User: The target is a bacterial RelE-family toxin, the toxin half of a toxin-antitoxin system. The site is awkward: oily and aromatic side chains sit among acids, a base and histidines, on strands and the loops beside them. A binder has to cover the oily part without stranding the charges. How does this starting nanobody, a single antibody domain, go about it?
Target: MAIRSFLHPGLERFARTGDTSGIVAQHAPKLNQLLAQLSFSGGSSLHLKQVPGFHSVKLKFQTELYAVKVNASWRLIFRIENGEICDLDYVQYH
Starting binder: EVQLVESGGGLVQTGDSLRLSCAASGSSSRIYLMAWFRQAPGKQRELVARVTAGGSTKYADFAKVRFTISRDTAKQTVYLQMSSLRPEDTAVYYCAVSTIDDAYWGQGTQVTVSS

The predicted pose of the binder on its target:
Amino acid sequence: MAIRSFLHPGLERFARTGDTSGIVAQHAPKLNQLLAQLSFSGGSSLHLKQVPGFHSVKLKFQTELYAVKVNASWRLIFRIENGEICDLDYVQYH
Amino acid sequence: EVQLVESGGGLVQTGDSLRLSCAASGSSSRIYLMAWFRQAPGKQRELVARVTAGGSTKYADFAKVRFTISRDTAKQTVYLQMSSLRPEDTAVYYCAVSTIDDAYWGQGTQVTVSS
């Protein structure tokens, strides 16, 4: 499967069961869309470039993280390893 | 603001083992990457090893056999177990961590390996 691991238990529970208690409930339709897109694309840059707000997260000594936009202040953050999305996290930017 | 406290460096002899530790505190966001770098006099700082929040590791070629990186997520601490130390491992070893917003560096701990 294209999403191998989650760092965010609430997002993982939502992805697995639809339970919204661990996420912002209003994000559920967008998160469903993004999860489907990430599951379809895996680590493929061709498909990931079509996801709104896809970009690398700048790290001073290494650039390994990627992001896609949930909305103006929220992101999904992940790594790509062996064509799979790993360590998928759900965070708010300030 | 992330604060890093490194420990475990020192003077050892060729063939000895040494364990470096680096504890991170003060972070309000997840630490996605913890790493060890080293810098010998007159040389560029180089990656030794790094470990991700999910536990995936990567090593420089010189470190693959002799060094092991690990992290304790509950303590937000990264370790570098160094074995079979050689004089060429002599360097200042730096802990580094990355959050979503920024990267942070420790002050460095000296490791000196005598022949």

Advisor: Numbering runs straight along each chain. In the starting model, the binder's L33, F37, A96, S98, A103 and W105 gather around the target's F61, while I100 covers V57, I77 and Y93. In the first loop, CDR1, R30 forms a salt bridge with the target's D89 and Y32 hydrogen-bonds to the same acid. In CDR2, T52 lies against the target's R79, and S56 hydrogen-bonds to E81. The structures and the direction of every binding change discussed here come from computation, and no measurement has confirmed them.

User: Take I31L in CDR1 together with A103G in CDR3. Is this mutant a poorer binder of the target than the running best, which for now is the starting design?

Advisor: No, it is predicted to be a better binder, and both mutations carry forward. Residue 31 has no lasting contact with the target before or after. At 103, alanine rests on the target's K60 and F61, and glycine leaves only a marginal touch. Y32 also loses its contact with L7. Contacts are lost rather than gained, so they don't explain the improvement, and the two mutations can't be separated.

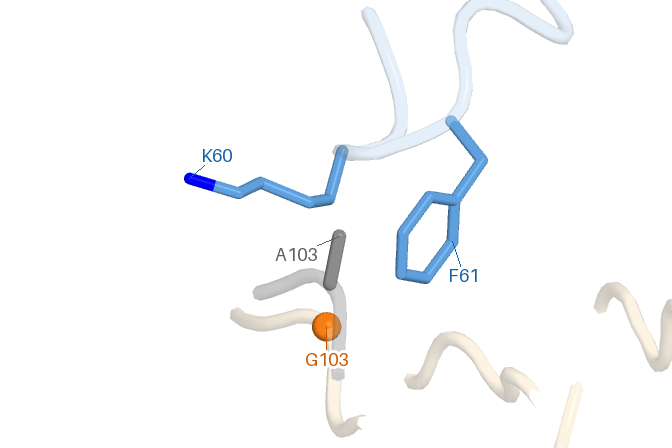
A103G beside the target's K60 and F61, with the old side chain in gray, the new one in orange and the target in blue. Dashes in these pictures mark polar contacts in a single prediction; a bond that most other predictions lack is treated as absent in the text.

User: Next is S98D, also in CDR3. Would it be possible for you to tell me how binding shifts, if at all, with this mutant?

Advisor: It is predicted to shift strongly upward, and D98 joins the running best. S98 only grazes the target's L59, K60 and F61. D98 settles against L59 and F61, and its side chain hydrogen-bonds to the backbone of K60, F61 and Q62. Nearby, Y32 gains L59 but loses I77, L33 gains Q62, and I100 loses V57. The likely reason is that a short acid can accept hydrogen bonds that this stretch of loop backbone offers.

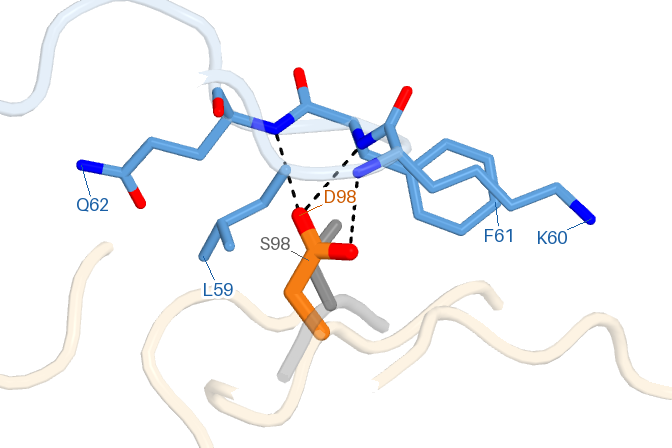
S98D beside the target's L59, K60, F61 and Q62.

User: I'm curious whether D101N, a little further along CDR3, leaves the target bound more firmly than the running best does.

Advisor: No, just as firmly, by prediction, so D101 stays. The aspartate has only a slight contact with the target's H94, and the asparagine has no lasting one. With so little at stake there, removing the charge probably costs little.

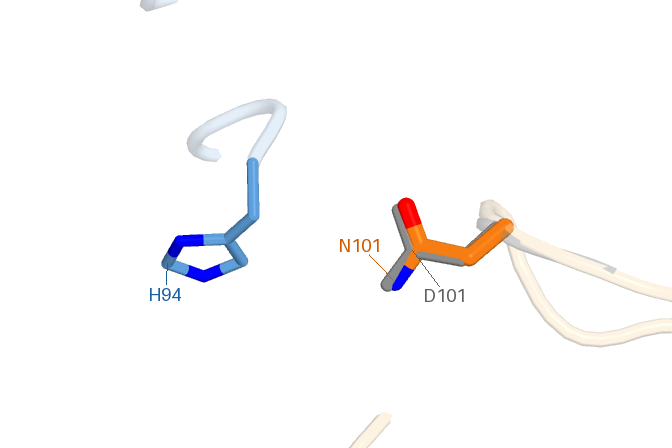
D101N beside the target's H94.

User: Now G54S in CDR2 with Y104L in CDR3. Does this pair hurt the binder's binding?

Advisor: Yes, it is predicted to hurt binding, and neither mutation is kept. G54 sits lightly by the target's L7 and D87, and S54 gains a hydrogen bond to D87. Residue 104 touches F61 only slightly, as tyrosine or as leucine. The contacts don't account for the loss, and the pair doesn't show which mutation causes it.

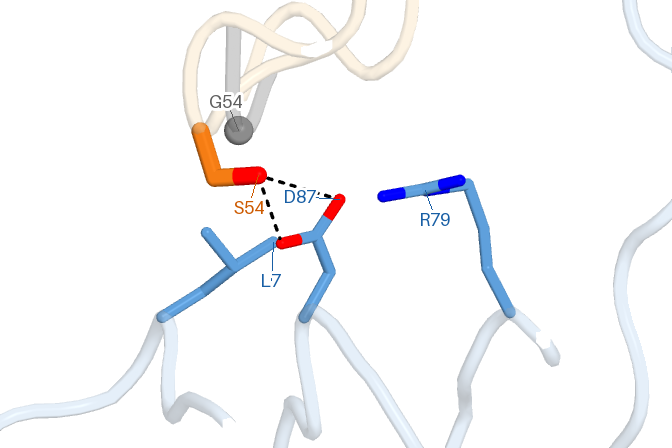
G54S beside the target's L7, R79 and D87.

User: D98E and G103S both fall in CDR3. Is binding to the target enhanced by this mutant?

Advisor: No, it is predicted to be diminished, so D98 and G103 remain. E98 still lies on the target's L59 and F61 and still hydrogen-bonds to the backbone of K60 and F61, but it loses the bond to Q62. S103 adds a hydrogen bond to the backbone of K60 and more contact with K60 and F61. Y32 trades L59 for L7 and I77, and I100 regains V57. The longer acid may fit this loop less well, but the serine changes at the same time, so the blame can't be assigned.

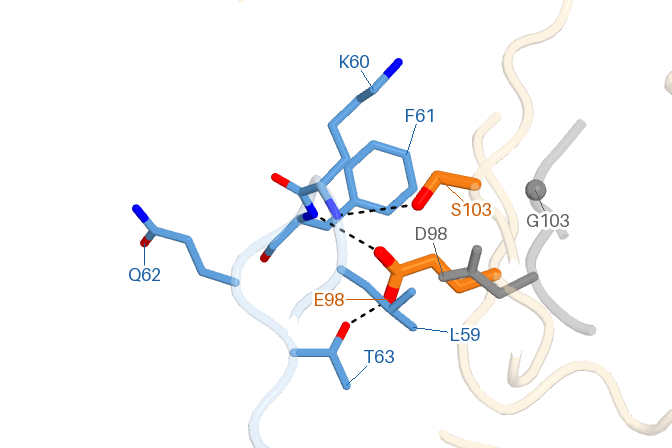
D98E and G103S beside the target's L59, K60, F61, Q62 and T63.

User: Explain whether R30K, in CDR1, gains or loses affinity for the target compared with the running best.

Advisor: It is predicted to lose affinity, and R30 stays. K30 keeps both the hydrogen bond to the backbone of the target's L7 and the salt bridge with D89. What goes is the arginine's contact along L7, and Y32 no longer rests against D89. Positive charge alone is apparently not enough here: arginine's broader, flatter head group probably covers more surface.

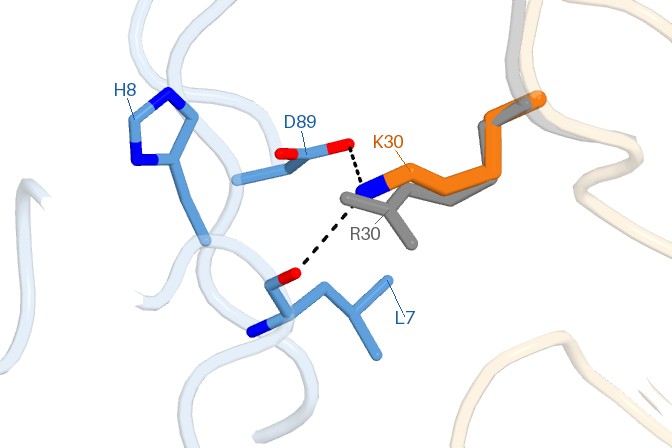
R30K beside the target's L7, H8 and D89.

User: G54W in CDR2 comes with A96H in CDR3. Is this mutant a poorer binder than the running best?

Advisor: Yes, a far poorer binder by prediction, and both mutations are dropped. W54 reaches the target's L65, R79 and D87, where G54 made only light contact with L7 and D87. H96 leans on K60 instead of F61. The whole pose shifts: L33 loses Q62 and T52 loses R79, though Y32 gains I77, I100 gains V57 and D101 hydrogen-bonds to the backbone of H94. Two bulky rings replacing two very small residues probably disturb the fit, but the pair doesn't say which does more harm.

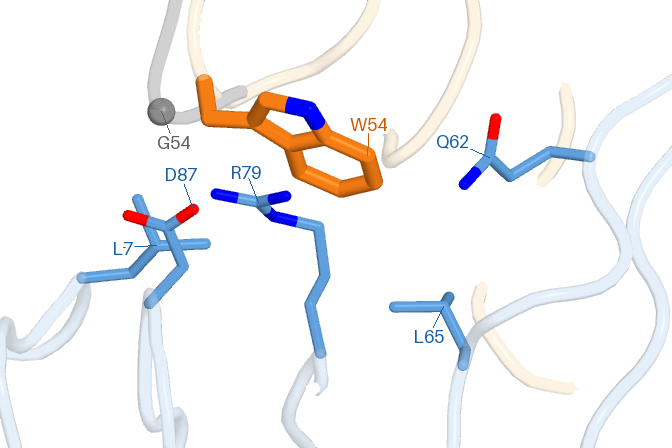
G54W beside the target's L7, Q62, L65, R79 and D87.

User: With T52Q in CDR2 and V97Y in CDR3, how does binding shift, if at all?

Advisor: It is predicted to shift downward, so T52 and V97 are retained. Q52 keeps the contact with the target's R79 and adds Q62, while residue 97 only brushes F61 in either form. Y32 loses its contact with D89. R50 also moves away from R79, which should ease a repulsion between like charges. The contacts give no clear reason for the loss, and the two mutations aren't separated.

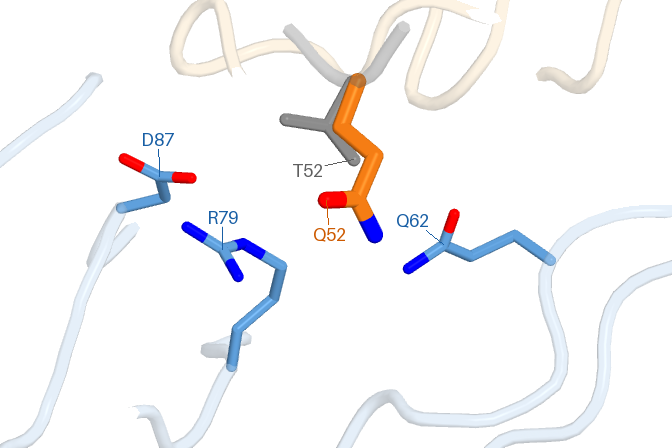
T52Q beside the target's Q62, R79 and D87.

User: Here is a single change in CDR3, G103Q. Does it leave the target bound more firmly than the running best does?

Advisor: No, much less firmly, by prediction, and G103 stays. The glutamine gains a fuller contact with the target's F61, but its neighbors pay for it. Y32 and D98 both lose L59, and L33 swaps Q62 for T63. Y32 does gain I77, and R50 gains a hydrogen bond to T63. A long side chain probably crowds a spot where glycine lets the surrounding residues settle.

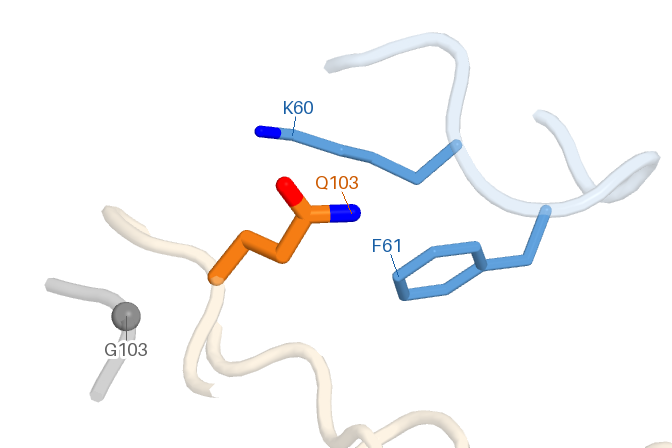
G103Q beside the target's K60 and F61.

User: Y32F in CDR1 is combined with D98W in CDR3. Does this mutant hurt the binder's binding?

Advisor: Yes, it is predicted to hurt binding badly, and neither mutation is adopted. Y32 had been touching the target's L59 and D89, with a hydrogen bond to D89, and D98 had been holding the backbone of K60, F61 and Q62. The model can't place this mutant reliably, so its new contacts are unknown. Phenylalanine lacks the hydroxyl and tryptophan lacks the acid, so both sets of polar contacts are probably weakened, in shares that can't be told apart.

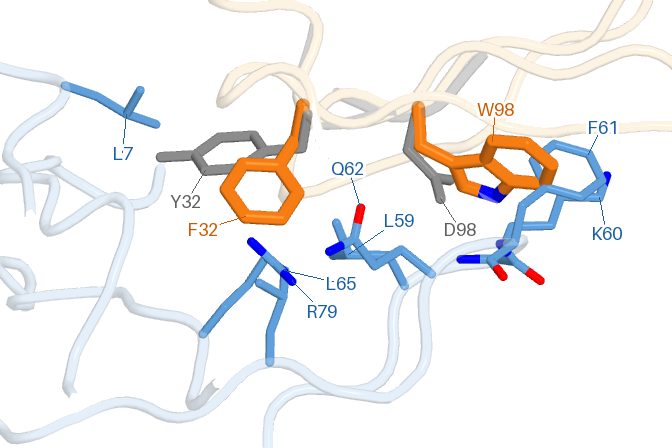
Y32F and D98W laid onto the earlier pose, beside the target's L7, L59, K60, F61, Q62, L65 and R79.

User: D98W appears again, this time with I100P, also in CDR3. Is binding to the target enhanced by this mutant?

Advisor: No, it is predicted to be greatly diminished, so D98 and I100 remain. I100 had been covering the target's I77 and Y93. Once more the modelled placement is too uncertain to read contacts from. Tryptophan can't replace the carboxylate of D98, and proline is smaller than isoleucine and stiffens the chain, so either mutation could contribute.

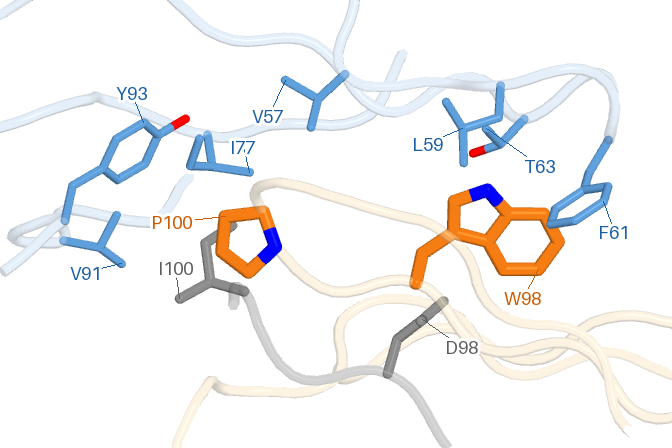
D98W and I100P beside the target's V57, L59, F61, T63, I77, V91 and Y93.

User: Back to position 103 alone, now with G103D. Does this mutant gain or lose affinity compared with the running best?

Advisor: It is predicted to lose affinity, and G103 is kept. D103 rests more fully on the target's K60 and F61, D98 gains K60, and R50 is no longer crowded against R79. All of that looks favorable, so the contacts don't explain the loss. They do show that extra contact at this position need not mean better predicted binding.

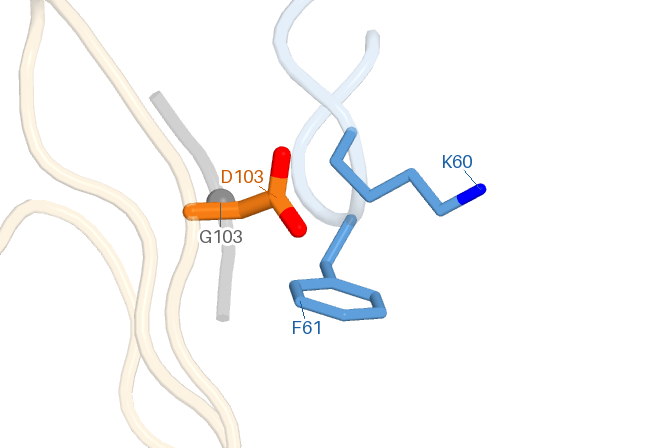
G103D beside the target's K60 and F61.

User: S29R in CDR1 and S56K in CDR2 both add positive charge. Is this mutant a poorer binder of the target than the running best?

Advisor: No, it is predicted to be a better binder, and both mutations carry forward. S29 had no lasting contact; R29 hydrogen-bonds to the backbone of the target's Q92 and lies on H94. S56 had only a slight touch on R79 and E81, whereas K56 lies against both and forms a salt bridge with E81. Y32 gains I77, D101 gains a hydrogen bond and contact with H94, and R50 moves clear of R79. New polar contacts at both positions probably help, but the shares can't be divided.

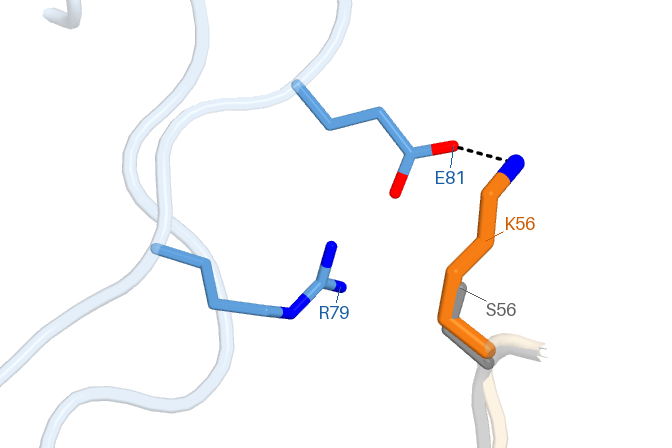
S56K beside the target's R79 and E81.

User: How does binding shift, if at all, with K58R in CDR2?

Advisor: It isn't predicted to shift noticeably, so K58 stays. The lysine has no lasting contact with the target, and the arginine makes only a faint one with E64. The positive charge is the same, and the position lies at the margin of the interface, which fits a neutral result.

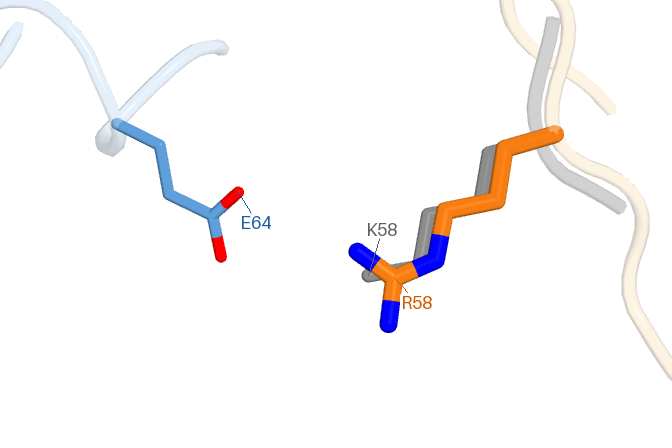
K58R beside the target's E64.

User: R29L and L33F both sit in CDR1. Is the target bound more firmly by this mutant than by the running best?

Advisor: No, less firmly, by prediction, and R29 and L33 remain. L29 loses the hydrogen bond to the backbone of the target's Q92 and the contact with H94. F33 keeps Q62 but gives up F61. K56 also loses R79, and D101 loses H94. Leucine has no polar group to replace what the arginine does, which probably matters, but the change at 33 may contribute too.

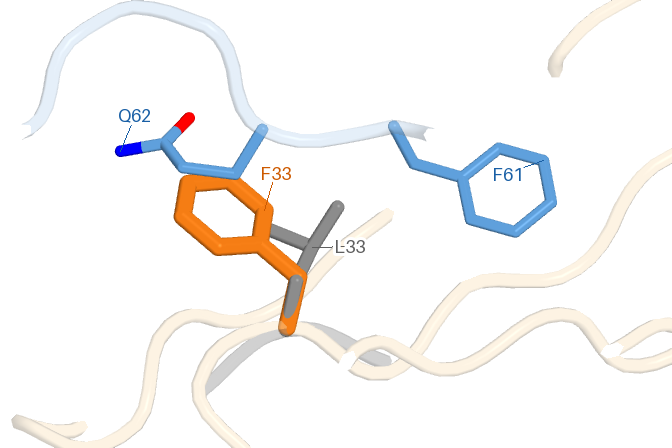
L33F beside the target's F61 and Q62.

User: Y32K stands alone in CDR1. Does it hurt the binder's binding?

Advisor: Yes, it is predicted to hurt binding severely, so Y32 stays. K32 forms a salt bridge with the target's D89 and keeps L59, but it loses I77 and the tyrosine's hydrogen bond to D89. The pose shifts as well: R29 loses H94, L33 loses F61 and T52 loses R79. A salt bridge apparently doesn't make up for an aromatic ring that covers oily surface while its hydroxyl meets the acid.

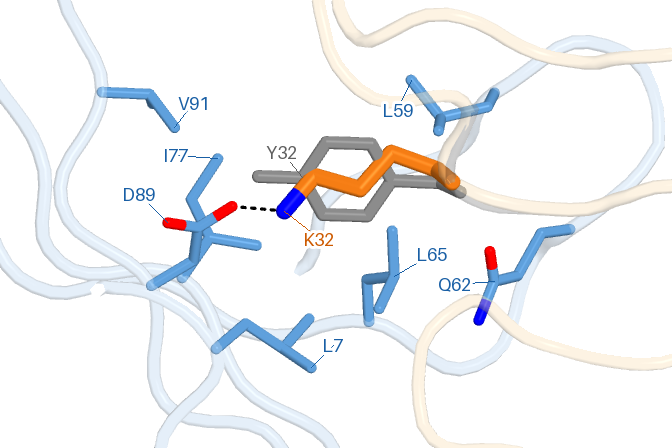
Y32K beside the target's L7, L59, Q62, L65, I77, D89 and V91.

User: L33E in CDR1 is paired with V97L in CDR3. Is binding to the target enhanced by this mutant?

Advisor: No, it is predicted to be greatly diminished, and neither mutation is taken up. E33 still touches the target's F61 but loses Q62, and K56 loses R79. Residue 97 only skims F61, as valine or as leucine. Burying a charge against an aromatic ring is usually costly, so L33E is a plausible cause, though the pair doesn't prove it.

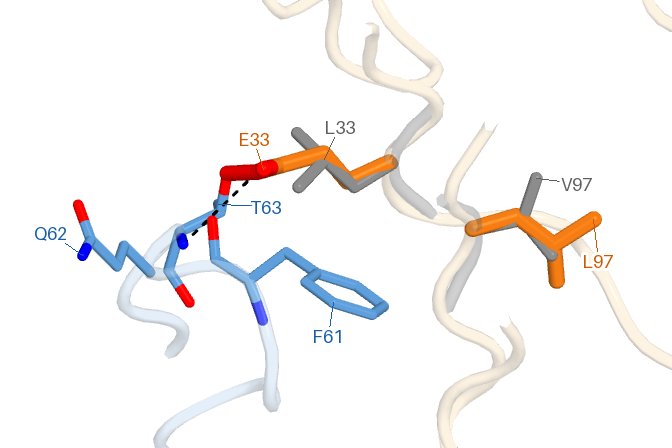
L33E and V97L beside the target's F61, Q62 and T63.

User: I100F is tried with G103Q, both in CDR3. Does affinity for the target rise or fall against the running best?

Advisor: It is predicted to fall steeply, so I100 and G103 are retained. F100 keeps the target's I77 and Y93 and adds V57, and Q103 covers more of F61. Meanwhile R29 loses both Q92 and H94, and Y32 loses L59. L33 gains T63, and K58 gains a hydrogen bond to Q62. G103Q was also strongly unfavorable alone, so it probably accounts for part of this loss; the effect of I100F stays unclear.

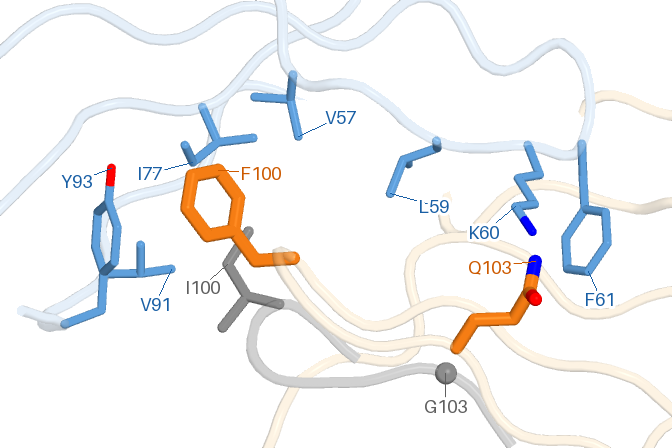
I100F and G103Q beside the target's V57, L59, K60, F61, I77, V91 and Y93.

User: Y32F is combined with T52N in CDR2. Is this mutant a poorer binder of the target than the running best?

Advisor: Yes, a far poorer binder by prediction, and Y32 and T52 stay. F32 keeps the target's L59 but loses I77 and every contact with D89. N52 has only slight contact with Q62, R79 and D87, where T52 lay firmly on R79. A53 loses L7, K56 ends up too near the like-charged R79, and D101 loses its hydrogen bond to H94. The missing hydroxyl at 32 probably matters, but T52N may share the blame.

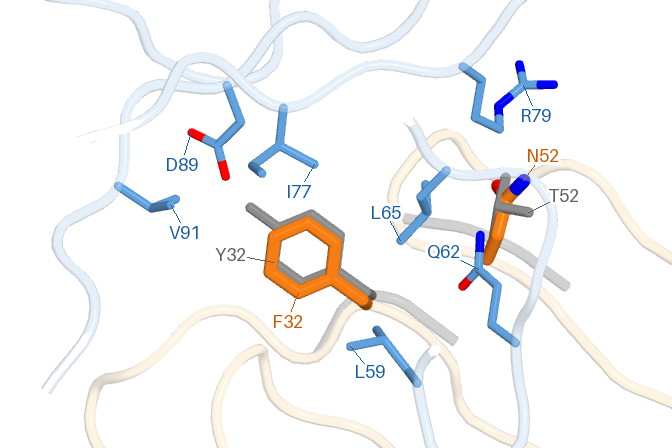
Y32F and T52N beside the target's L59, Q62, L65, I77, R79, D89 and V91.

User: Which design is the overall best, then, and what does it carry?

Advisor: It is the running best with S29R, I31L, S56K, S98D and A103G, predicted to bind far better than the starting design.
Final binder: EVQLVESGGGLVQTGDSLRLSCAASGSSRRLYLMAWFRQAPGKQRELVARVTAGGKTKYADFAKVRFTISRDTAKQTVYLQMSSLRPEDTAVYYCAVDTIDDGYWGQGTQVTVSS

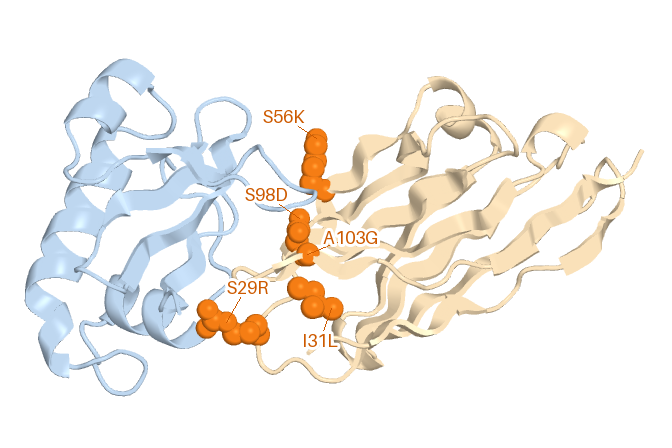
The whole final complex, with the target in pale blue, the binder in pale orange and the side chains that differ from the start as orange spheres.

User: So what does this target want from a binder?

Advisor: The predictions favor a short acid at 98, facing the backbone of the target's K60 to Q62. S98D alone brought a large gain, while glutamate and tryptophan appeared only in losing pairs. Position 103 favors glycine: glutamine and aspartate each lost on their own, even with more contact.

In CDR1, they favor arginine at 30, covering L7 as well as pairing with D89, and tyrosine at 32, which combines an aromatic ring with a hydroxyl. Lysine was worse at both. Phenylalanine at 32 was tested only in pairs, as were the replacements for L33 and I100, so keeping those oily residues is the cautious reading.

At the edge, a positive charge at 29 and 56, near Q92, H94 and E81, is favored as a pair. Bulk at 54 and 96 and changes at 52 are best avoided, though those trials were also pairs. K58R looks neutral. So did D101N, but it was tested before D101 gained its contact with H94, so that freedom may no longer hold.